# Fitting a nanobody to a bacterial acetyltransferase

How can a binder grip a surface that is partly greasy and partly charged? This site on a bacterial colanic acid biosynthesis acetyltransferase sets prolines and leucines among arginines and glutamates. A nanobody (VHH) must cover the nonpolar rings and chains without leaving nearby charges buried and unpaired.

Every structure and outcome here comes from computation, and no affinity has been measured.

Target sequence: MQIESPNAPLRHPRAELPSHRPGDPYFRALFWRLLGQWIFRFSFHNWYALRCIILRLCGARLHPSVKIRASARIDRPWNLTMGKLSAVGDKATLNCRSRINVGDFCTISQHSKVYTQADDPLDPDSRLYTAPVNILKDAWVAADVMIMPGVTIGEGVVVGARGMVDRNLPPWTICTGQPSEPRRERPMLRRPEDDNTPRWKGAL

Starting nanobody: QVQLQESGGGLVQPGGSLRLSCAASGSTKGIEIMGWYRQPPGKQREWVATIESDGGTFYADSVKGRFAISRDNAKNTVYLQMNDLKPEDTAVYYCNAMGIIGLSWGQGTQVTVSS

Here is the predicted structure of the unmutated complex.
């Protein structure tokens, strides 16, 4: 028995979350807007450690092994958390109006956009809502993916290129389409504890 | 934390049916997705079916049309109705639950399809 059709209208599984917009830290926001983002943007392509230091000075909670391309756009570093050996590709956008939490060994590939703020289509006043995004460990977000506010990308998920994610995705599945839905199983990664092999080496 | 208890596994002949249950206890308010996975002998654990908090269901191609996932929100329990079972469905079946607080797995229940 099918409880809900795959063709159901686009709905956010976590719609109706209260608007949650942490206040900007004045001095970190000023530094990021006036200086930090420009140092970040114009850094040499392989200066990953400098970019992480700048983001951490602006309040980001990044493991030192995180690699973020200089062309990535991050509006509020103080709302970003990223675990070890995770990567953000060229021209990806992290819209951190609410928190974006990225686990260990994750890749957000080029041109992908992570939104934590959007218009609520079910609100008759079309008011903005914010909701955090969680990308759990070993997840791989391929190129040109759009991630809507309030979703959790489960552990080990692959989101296929050009996907649009408006729902939580179950762990260890390959998800494709607009909207992205689980299609096939992804083999679980056999990672020894403390293995530091990065997933992003081929993606950067 | 969320604790998961599977039940309903057993031995069944080909073409038979089984109904698996998975009861969630603990901090169940944060559960957003529940699902079933299976590990066939000598193979990696693979996805079988998912049910989301809004009632949406998804199935792997190998079980579509034969298996049905459902939930009882009052009991925080998810079910997997397995019909027309085949020998290749033999596996340890695992329930999981996922939400903002993380991913939890059950201990598994053995399903054996053999004449």
């Amino acid at each position: 028995m099918q409880i809900e059709s795959p063709n159901a209208p686009l709905r956010h599984p976590r719609a109706e979350l209260p608007s949650h917009r942490p206040g900007d830290p004045y001095f970190r926001a000023l530094f990021w807007r006036l200086l930090g983002q420009w140092i970040f943007r114009f850094s040499f392509h392989n200066w990953y450690a400098l970019r992480c230091i700048i983001l951490r000075l602006c309040g980001a909670r990044l493991h030192p092994s995180v690699k973020i391309r200089a062309s990535a756009r991050i509006d509020r570093p103080w709302n970003l958390t990223m675990g070890k050996l995770s990567a953000v590709g060229d021209k990806a956008t992290l819209n951190c109006r609410s928190r974006i939490n990225v686990g260990d060994f994750c890749t957000i590939s080029q041109h992908s956009k992570v939104y934590t703020q959007a218009d609520d289509p079910l609100d008759p006043d079309s008011r903005l809502y914010t909701a955090p995004v969680n990308i759990l460990k070993d997840a791989w977000v391929a190129a040109d993916v759009m991630i809507m506010p309030g979703v959790t990308i489960g552990e080990g998920v692959v989101v296929g290129a050009r996907g649009m994610v408006d729902r939580n995705l179950p762990p260890w599945t390959i998800c494709t389409g607009q909207p992205s839905e689980p299609r096939r199983e992804r083999p679980m990664l056999r990672r020894p504890e403390d293995d530091n092999t990065p997933r992003w080496k081929g993606a950067l | 934390q969320v604790q998961l208890q599977e039940s309903g596994g057993g031995l069944v002949q080909p073409g038979g049916s089984l109904r698996l249950s998975c009861a969630a206890s603990g901090s169940t308010k944060g559960i957003e997705i529940m699902g079933w996975y299976r590990q066939p002998p000598g193979k990696q654990r693979e996805w079988v079916a998912t049910i989301e908090s809004d009632g949406g269901t998804f199935y792997a191609d190998s079980v579509k049309g034969r298996f049905a996932i459902s939930r009882d929100n009052a009991k925080n329990t998810v079910y997997l109705q397995m019909n027309d079972l085949k020998p290749e469905d033999t596996a340890v079946y695992y329930c999981n639950a996922m939400g903002i607080i993380g991913l939890s797995w059950g201990q598994g229940t053995q399903v054996t399809v053999s004449s």

Numbering runs sequentially along each chain rather than following an antibody scheme. Substitutions are always in the nanobody, and each variant is compared with the parent sequence, the best design so far.

## 1. Gly30 to Ser

Gly30, in CDR1, has no lasting contact with the target. With Ser there, predicted binding is improved, and this variant becomes the parent sequence. Ser30 makes no lasting contact either, so the interface does not explain the gain.

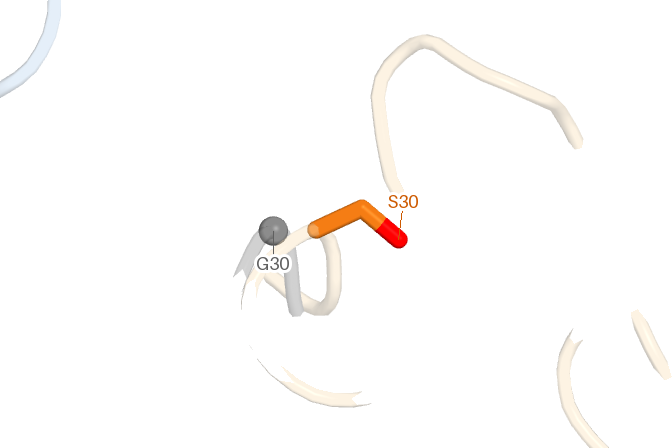
Gly30 to Ser, with no target residue near enough to draw; close-ups show old side chains in gray, new ones in orange and target residues in blue. Only one of the repeated predictions is pictured each time, with dashes for its possible hydrogen bonds; a bond that most other predictions lack is treated as absent in the text.

## 2. Gly56 to Arg, Phe58 to Tyr

In CDR2, Gly56 makes no steady contact, while Phe58 lies against target Arg167, Glu181 and Pro182. The variant comes out behind in the prediction. Tyr58 hydrogen-bonds to Arg167, but Arg56 brings a positive charge up against that same arginine. The pose shifts and nanobody Glu52 loses its salt bridge to Arg167, so repulsion is a plausible cause.

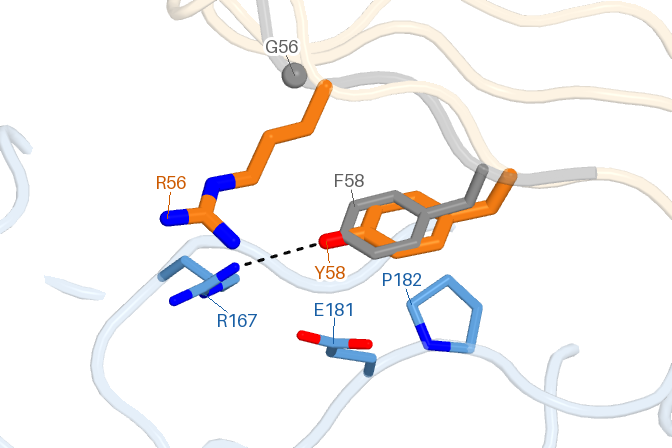
Gly56 to Arg and Phe58 to Tyr, with target Arg167, Glu181 and Pro182.

## 3. Thr50 to Ile

Thr50, in CDR2, rests on target Pro170. Predicted affinity falls sharply with Ile, and no reliable binding pose emerges. Although Ile is more hydrophobic, it may be too large for this spot, and it lacks the hydroxyl.

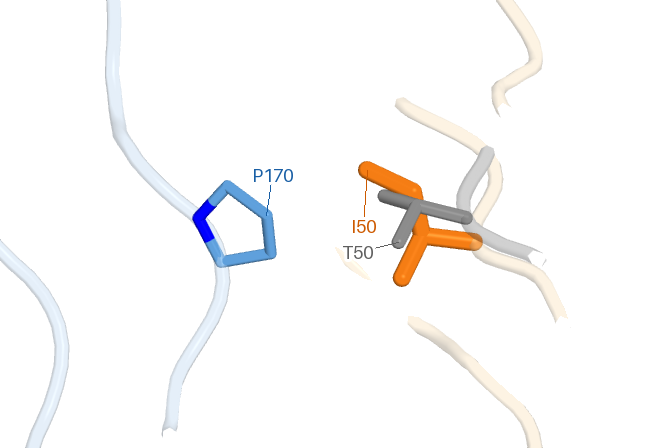
Thr50 to Ile, with target Pro170.

## 4. Asn96 to Gly, Gly99 to Tyr

In CDR3, Asn96 grazes target Pro171 and Gly99 grazes Leu136. Predicted binding is reduced, and the pose shifts. Gly96 loses its contact, while Tyr99 still only brushes Leu136, so the added ring appears to buy little.

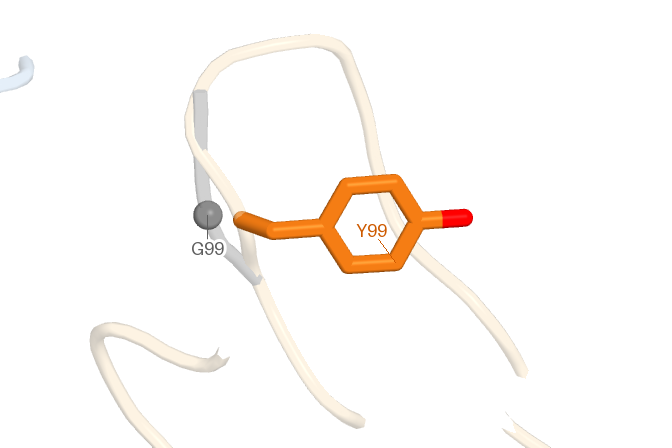
Gly99 to Tyr, with no target residue near enough to draw.

## 5. Asn96 to Gln

Here the amide that grazes target Pro171 is extended by one carbon. Predicted affinity decreases steeply, and the complex cannot be placed with confidence. So light a contact hardly explains this, though room may be limited.

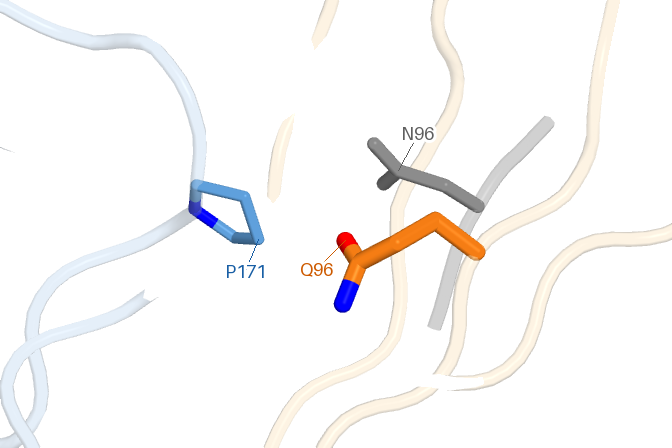
Asn96 to Gln, with target Pro171.

## 6. Ile33 to Leu, Phe58 to Tyr

Ile33, in CDR1, covers target Asn168, Leu169 and Pro170, and Phe58 meets Arg167, Glu181 and Pro182. This pair comes out behind in the prediction. Leu33 keeps the same partners and Tyr58 again hydrogen-bonds to Arg167, so the contacts offer no clear reason.

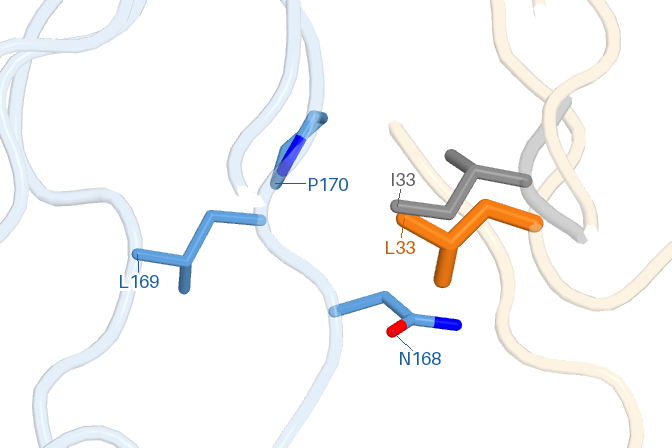
Ile33 to Leu, with target Asn168, Leu169 and Pro170.

## 7. Phe58 to Thr

A small polar side chain replaces the ring that spans target Arg167, Glu181 and Pro182. Predicted binding is greatly reduced, with no dependable pose. Thr is probably too short to cover the proline and both charged side chains.

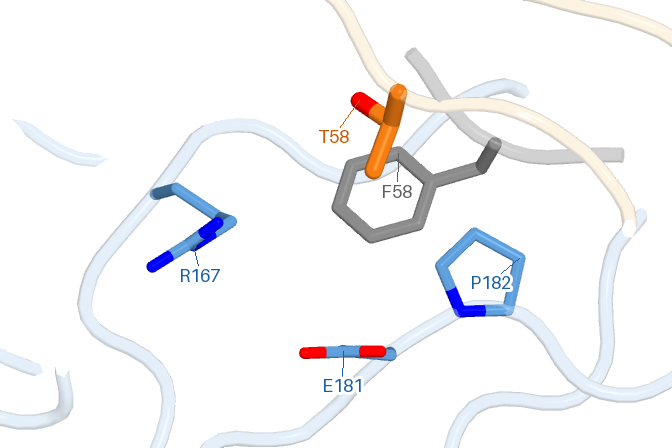
Phe58 to Thr, with target Arg167, Glu181 and Pro182.

## 8. Ser30 to Tyr, Phe58 to Asp, Gly99 to Phe, Leu103 to Phe

Ser30 has no steady partner, and Phe58 covers the target patch around Pro182. In CDR3, Gly99 skims Leu136, and Leu103 leans on Glu155 and Pro171. The variant comes out far behind in the prediction and has no credible pose. Losing the ring at 58 could suffice, but the substitutions cannot be separated.

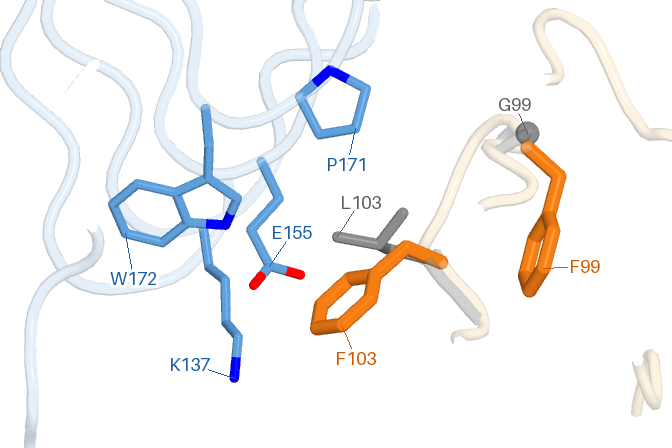
Leu103 to Phe and Gly99 to Phe, overlaid on the parent's pose, with target Lys137, Glu155, Pro171 and Trp172.

## 9. Glu32 to Asn, Ile100 to Ser

Glu32, in CDR1, forms a salt bridge with target Arg14 and a hydrogen bond to Thr152. Ile100, in CDR3, lies against Arg14 and Asn134. Predicted affinity rises, and both substitutions enter the parent sequence.

Asn32 now meets target Asn168, Ser100 lightly touches Asn134, Leu136 and Thr152, and nanobody Met98 gains contact with Thr152. That contact also appears in variants 2, 4 and 6, so it is not enough by itself. The Arg14 salt bridge seems dispensable, perhaps because exposed ion pairs compete with water.

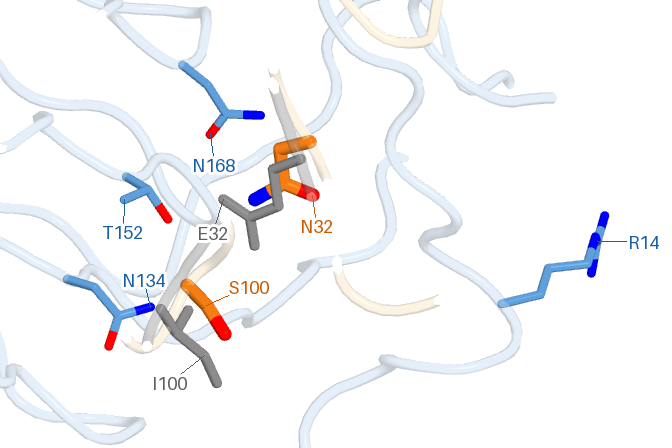
Glu32 to Asn and Ile100 to Ser, with target Arg14, Asn134, Thr152 and Asn168.

## 10. Phe58 to Ile, Asn96 to Leu

Phe58 spans target Arg167, Glu181 and Pro182, while Asn96 just reaches Pro171. Predicted affinity decreases markedly. Leu96 sits more fully on Pro171, but Ile58 retains only Pro182. Nanobody Trp47 loses target Arg184 and Glu185, and the Glu52 salt bridge breaks. New hydrogen bonds from nanobody Asn32 and Glu52 apparently cannot compensate.

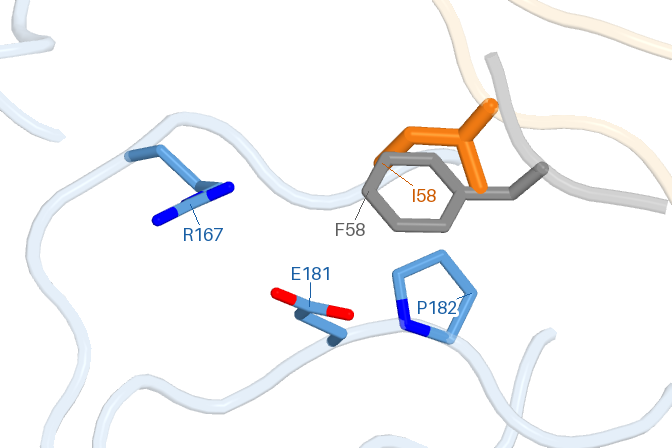
Phe58 to Ile, with target Arg167, Glu181 and Pro182.

## 11. Thr50 to Asp

The threonine on target Pro170 gives way to an acid of similar size. Predicted affinity falls a long way, leaving no trustworthy pose. A proline ring offers a carboxylate no partner, so burying the charge is probably costly.

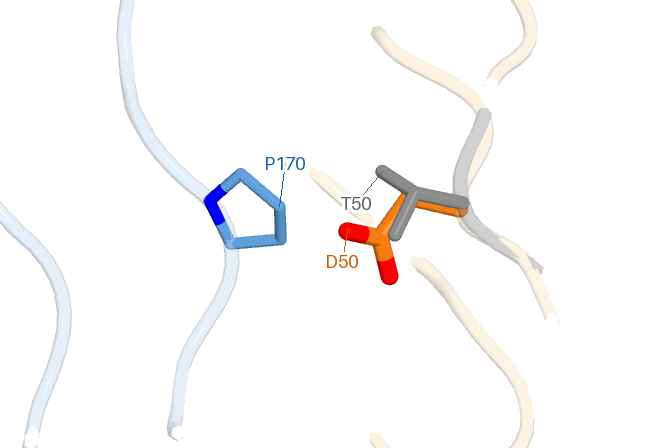
Thr50 to Asp, overlaid on the parent's pose, with target Pro170.

## 12. Ile33 to Phe, Glu52 to His, Ser100 to Thr, Leu103 to Met

Ile33 covers target Asn168 through Pro170, and Glu52, in CDR2, pairs with Arg167. Ser100 brushes Asn134, Leu136 and Thr152, and Leu103 meets Glu155 and Pro171. Predicted binding is much reduced.

Phe33 keeps its partners, His52 touches Arg167 without a salt bridge, Thr100 reaches Pro18, and Met103 retains only Pro171. The pose shifts, and nanobody Glu46, Phe58 and Met98 lose contacts. Added bulk may be displacing the nanobody.

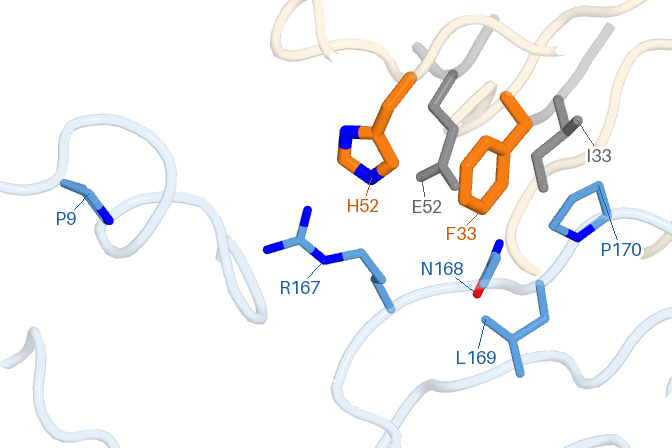
Ile33 to Phe and Glu52 to His, with target Pro9, Arg167, Asn168, Leu169 and Pro170.

## 13. Glu52 to Asp, Asp54 to Asn, Phe58 to Tyr, Leu103 to Thr

Three CDR2 residues meet target Arg167: Glu52 through a salt bridge, Asp54 only faintly, and Phe58 with its ring. Leu103 rests on Glu155 and Pro171. The variant comes out ahead in the prediction and becomes the parent sequence.

Asp52 has no steady contact, and Asn54 grazes target Ala8. Tyr58 hydrogen-bonds to Arg167 while still covering Glu181 and Pro182, and Thr103 hydrogen-bonds to Glu155. Hydroxyls plausibly suit these charged neighbors, but no single substitution can take the credit, and Tyr58 also featured in two losing variants.

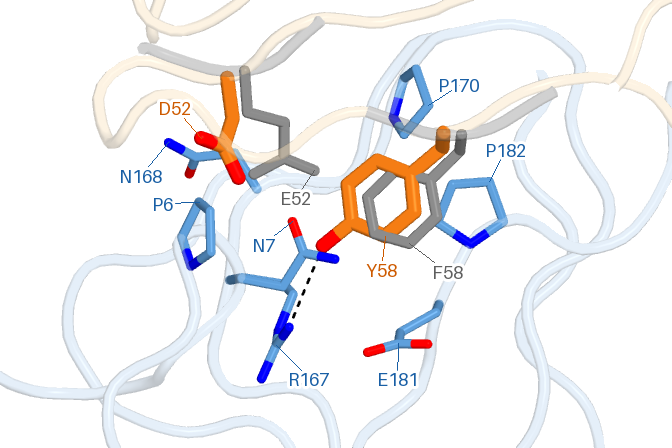
Phe58 to Tyr and Glu52 to Asp, with target Pro6, Asn7, Arg167, Asn168, Pro170, Glu181 and Pro182.

## 14. Asp52 to Phe

Asp52 has no steady partner on the target. With Phe in its place, predicted affinity decreases substantially. The ring contacts target Thr152, Asn168, Leu169 and Pro170, but in a different pose, which suggests that it does not fit the parent's arrangement.

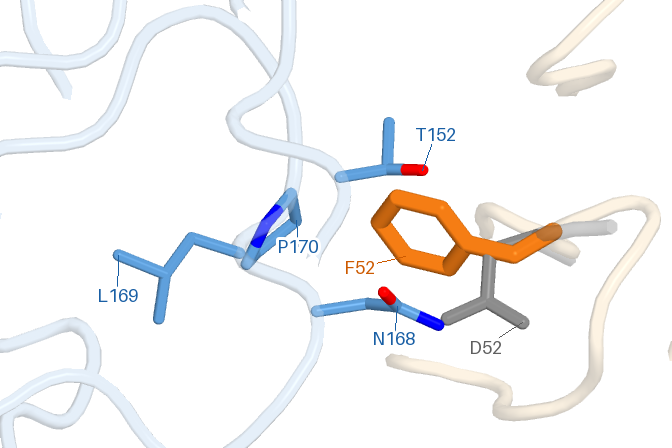
Asp52 to Phe, with the parent overlaid on the variant's pose and target Thr152, Asn168, Leu169 and Pro170 drawn.

## 15. Gly102 to Pro

Gly102, in CDR3, skims target Leu136. Pro comes out far behind in the prediction, with no convincing pose. Its ring restricts the backbone and may forbid the shape this loop needs.

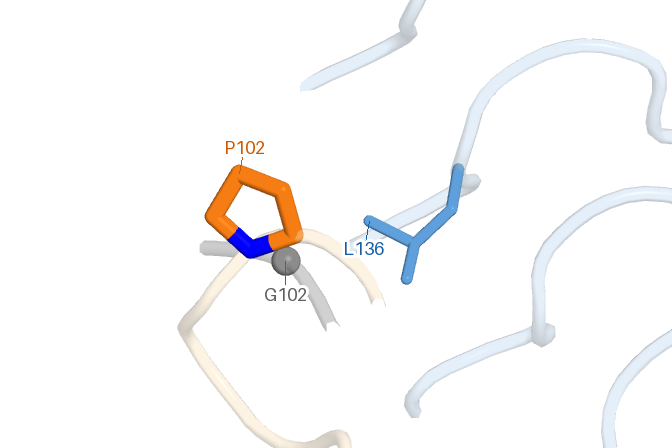
Gly102 to Pro, with target Leu136.

## 16. Gly102 to Asp

The same glycine beside target Leu136 now becomes an acid. Predicted binding is essentially unchanged, and the parent sequence stays. Asp102 also skims Leu136, while nanobody Thr103 loses its hydrogen bond to Glu155. That bond may therefore be inessential, and the trouble with Pro more likely concerns the backbone than mere size.

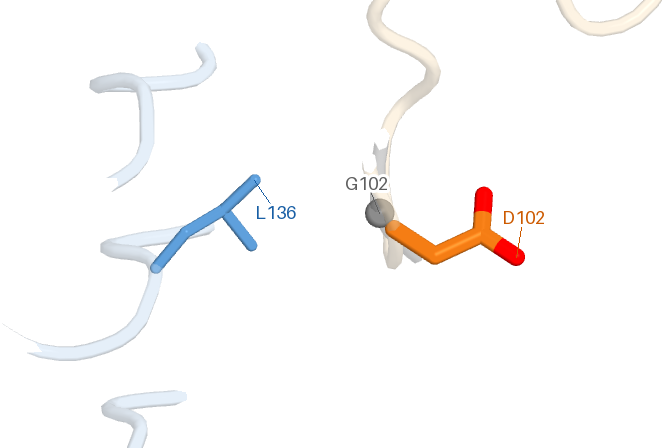
Gly102 to Asp, with target Leu136.

## 17. Thr50 to Leu, Tyr58 to Arg

Thr50 sits on target Pro170, and Tyr58 bonds to Arg167 while covering Glu181 and Pro182. Predicted affinity falls heavily, and no pose is well supported. Leu may crowd the proline, Arg may repel Arg167, or both.

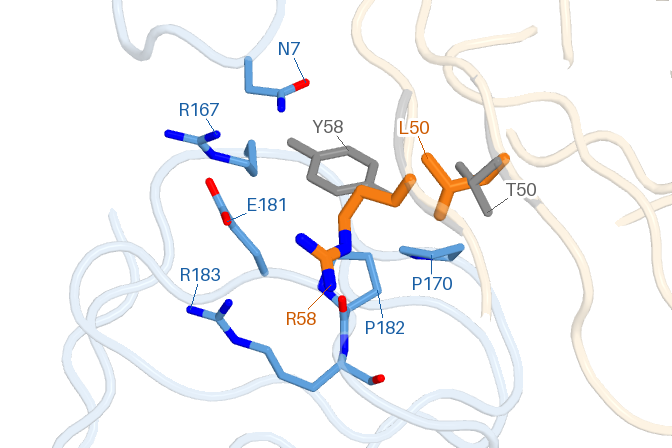
Tyr58 to Arg and Thr50 to Leu, overlaid on the parent's pose, with target Asn7, Arg167, Pro170, Glu181, Pro182 and Arg183.

## 18. Asn32 to Leu, Thr50 to Lys, Asn54 to Ile, Asn96 to Met

Thr50 rests on target Pro170, and the three asparagines make only glancing contacts: Asn32 with Thr152 and Asn168, Asn54 with Ala8, and Asn96 with Pro171. Predicted binding is severely reduced, and the pose is unresolved. The long, charged Lys50 is a suspect, given the other results at that position, but it is not isolated here.

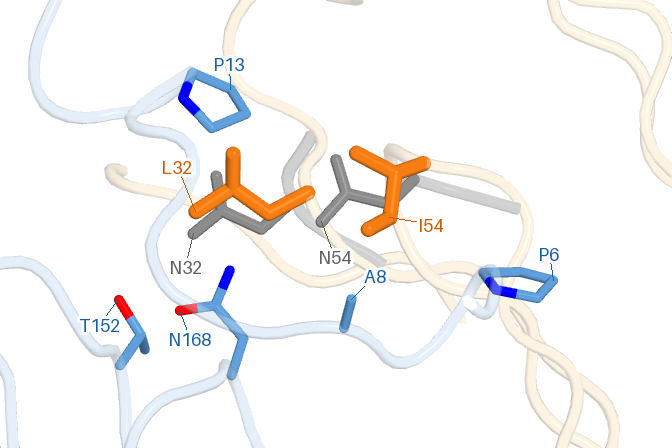
Asn54 to Ile and Asn32 to Leu, overlaid on the parent's pose, with target Pro6, Ala8, Pro13, Thr152 and Asn168.

## What this target wants from a binder

The best design is variant 13, which accumulates the substitutions of variants 1, 9 and 13. It comes out far ahead of the start in the prediction, with a confidently modelled interface.

Final nanobody: QVQLQESGGGLVQPGGSLRLSCAASGSTKSINIMGWYRQPPGKQREWVATIDSNGGTYYADSVKGRFAISRDNAKNTVYLQMNDLKPEDTAVYYCNAMGSIGTSWGQGTQVTVSS

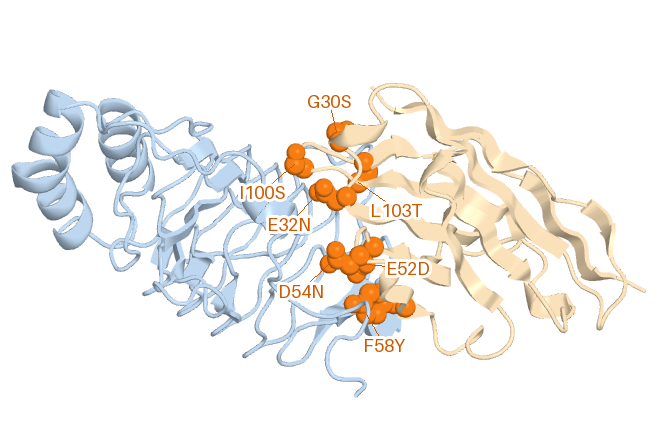
The whole final complex, with the target in pale blue, the nanobody in pale orange and side chains that differ from the start as orange spheres.

The predictions favor close coverage of target Pro170 and Pro171, provided by the nanobody's Ile33, Thr50, Tyr37 and Met98. Position 50 appears to need a small, uncharged side chain such as Thr. Position 58 favors an aromatic ring across Glu181 and Pro182, with Tyr adding a hydrogen bond to Arg167.

The framework carries much of the remaining modelled interface, although no variant tests it. Tyr37 and Gln44 hydrogen-bond to the target backbone at Pro171 and Met188, Arg45 lies against Met188, and Trp47 covers Thr173, Pro182, Arg184 and Glu185.

At the edges, the favored design uses compact polar residues at 30, 32, 52, 54, 100 and 103, and does without the original salt bridges. The predictions argue against bulk or charge at 50, losing the ring at 58, lengthening Asn96, a large ring at 52, proline at 102 and, less certainly, positive charge beside target Arg167.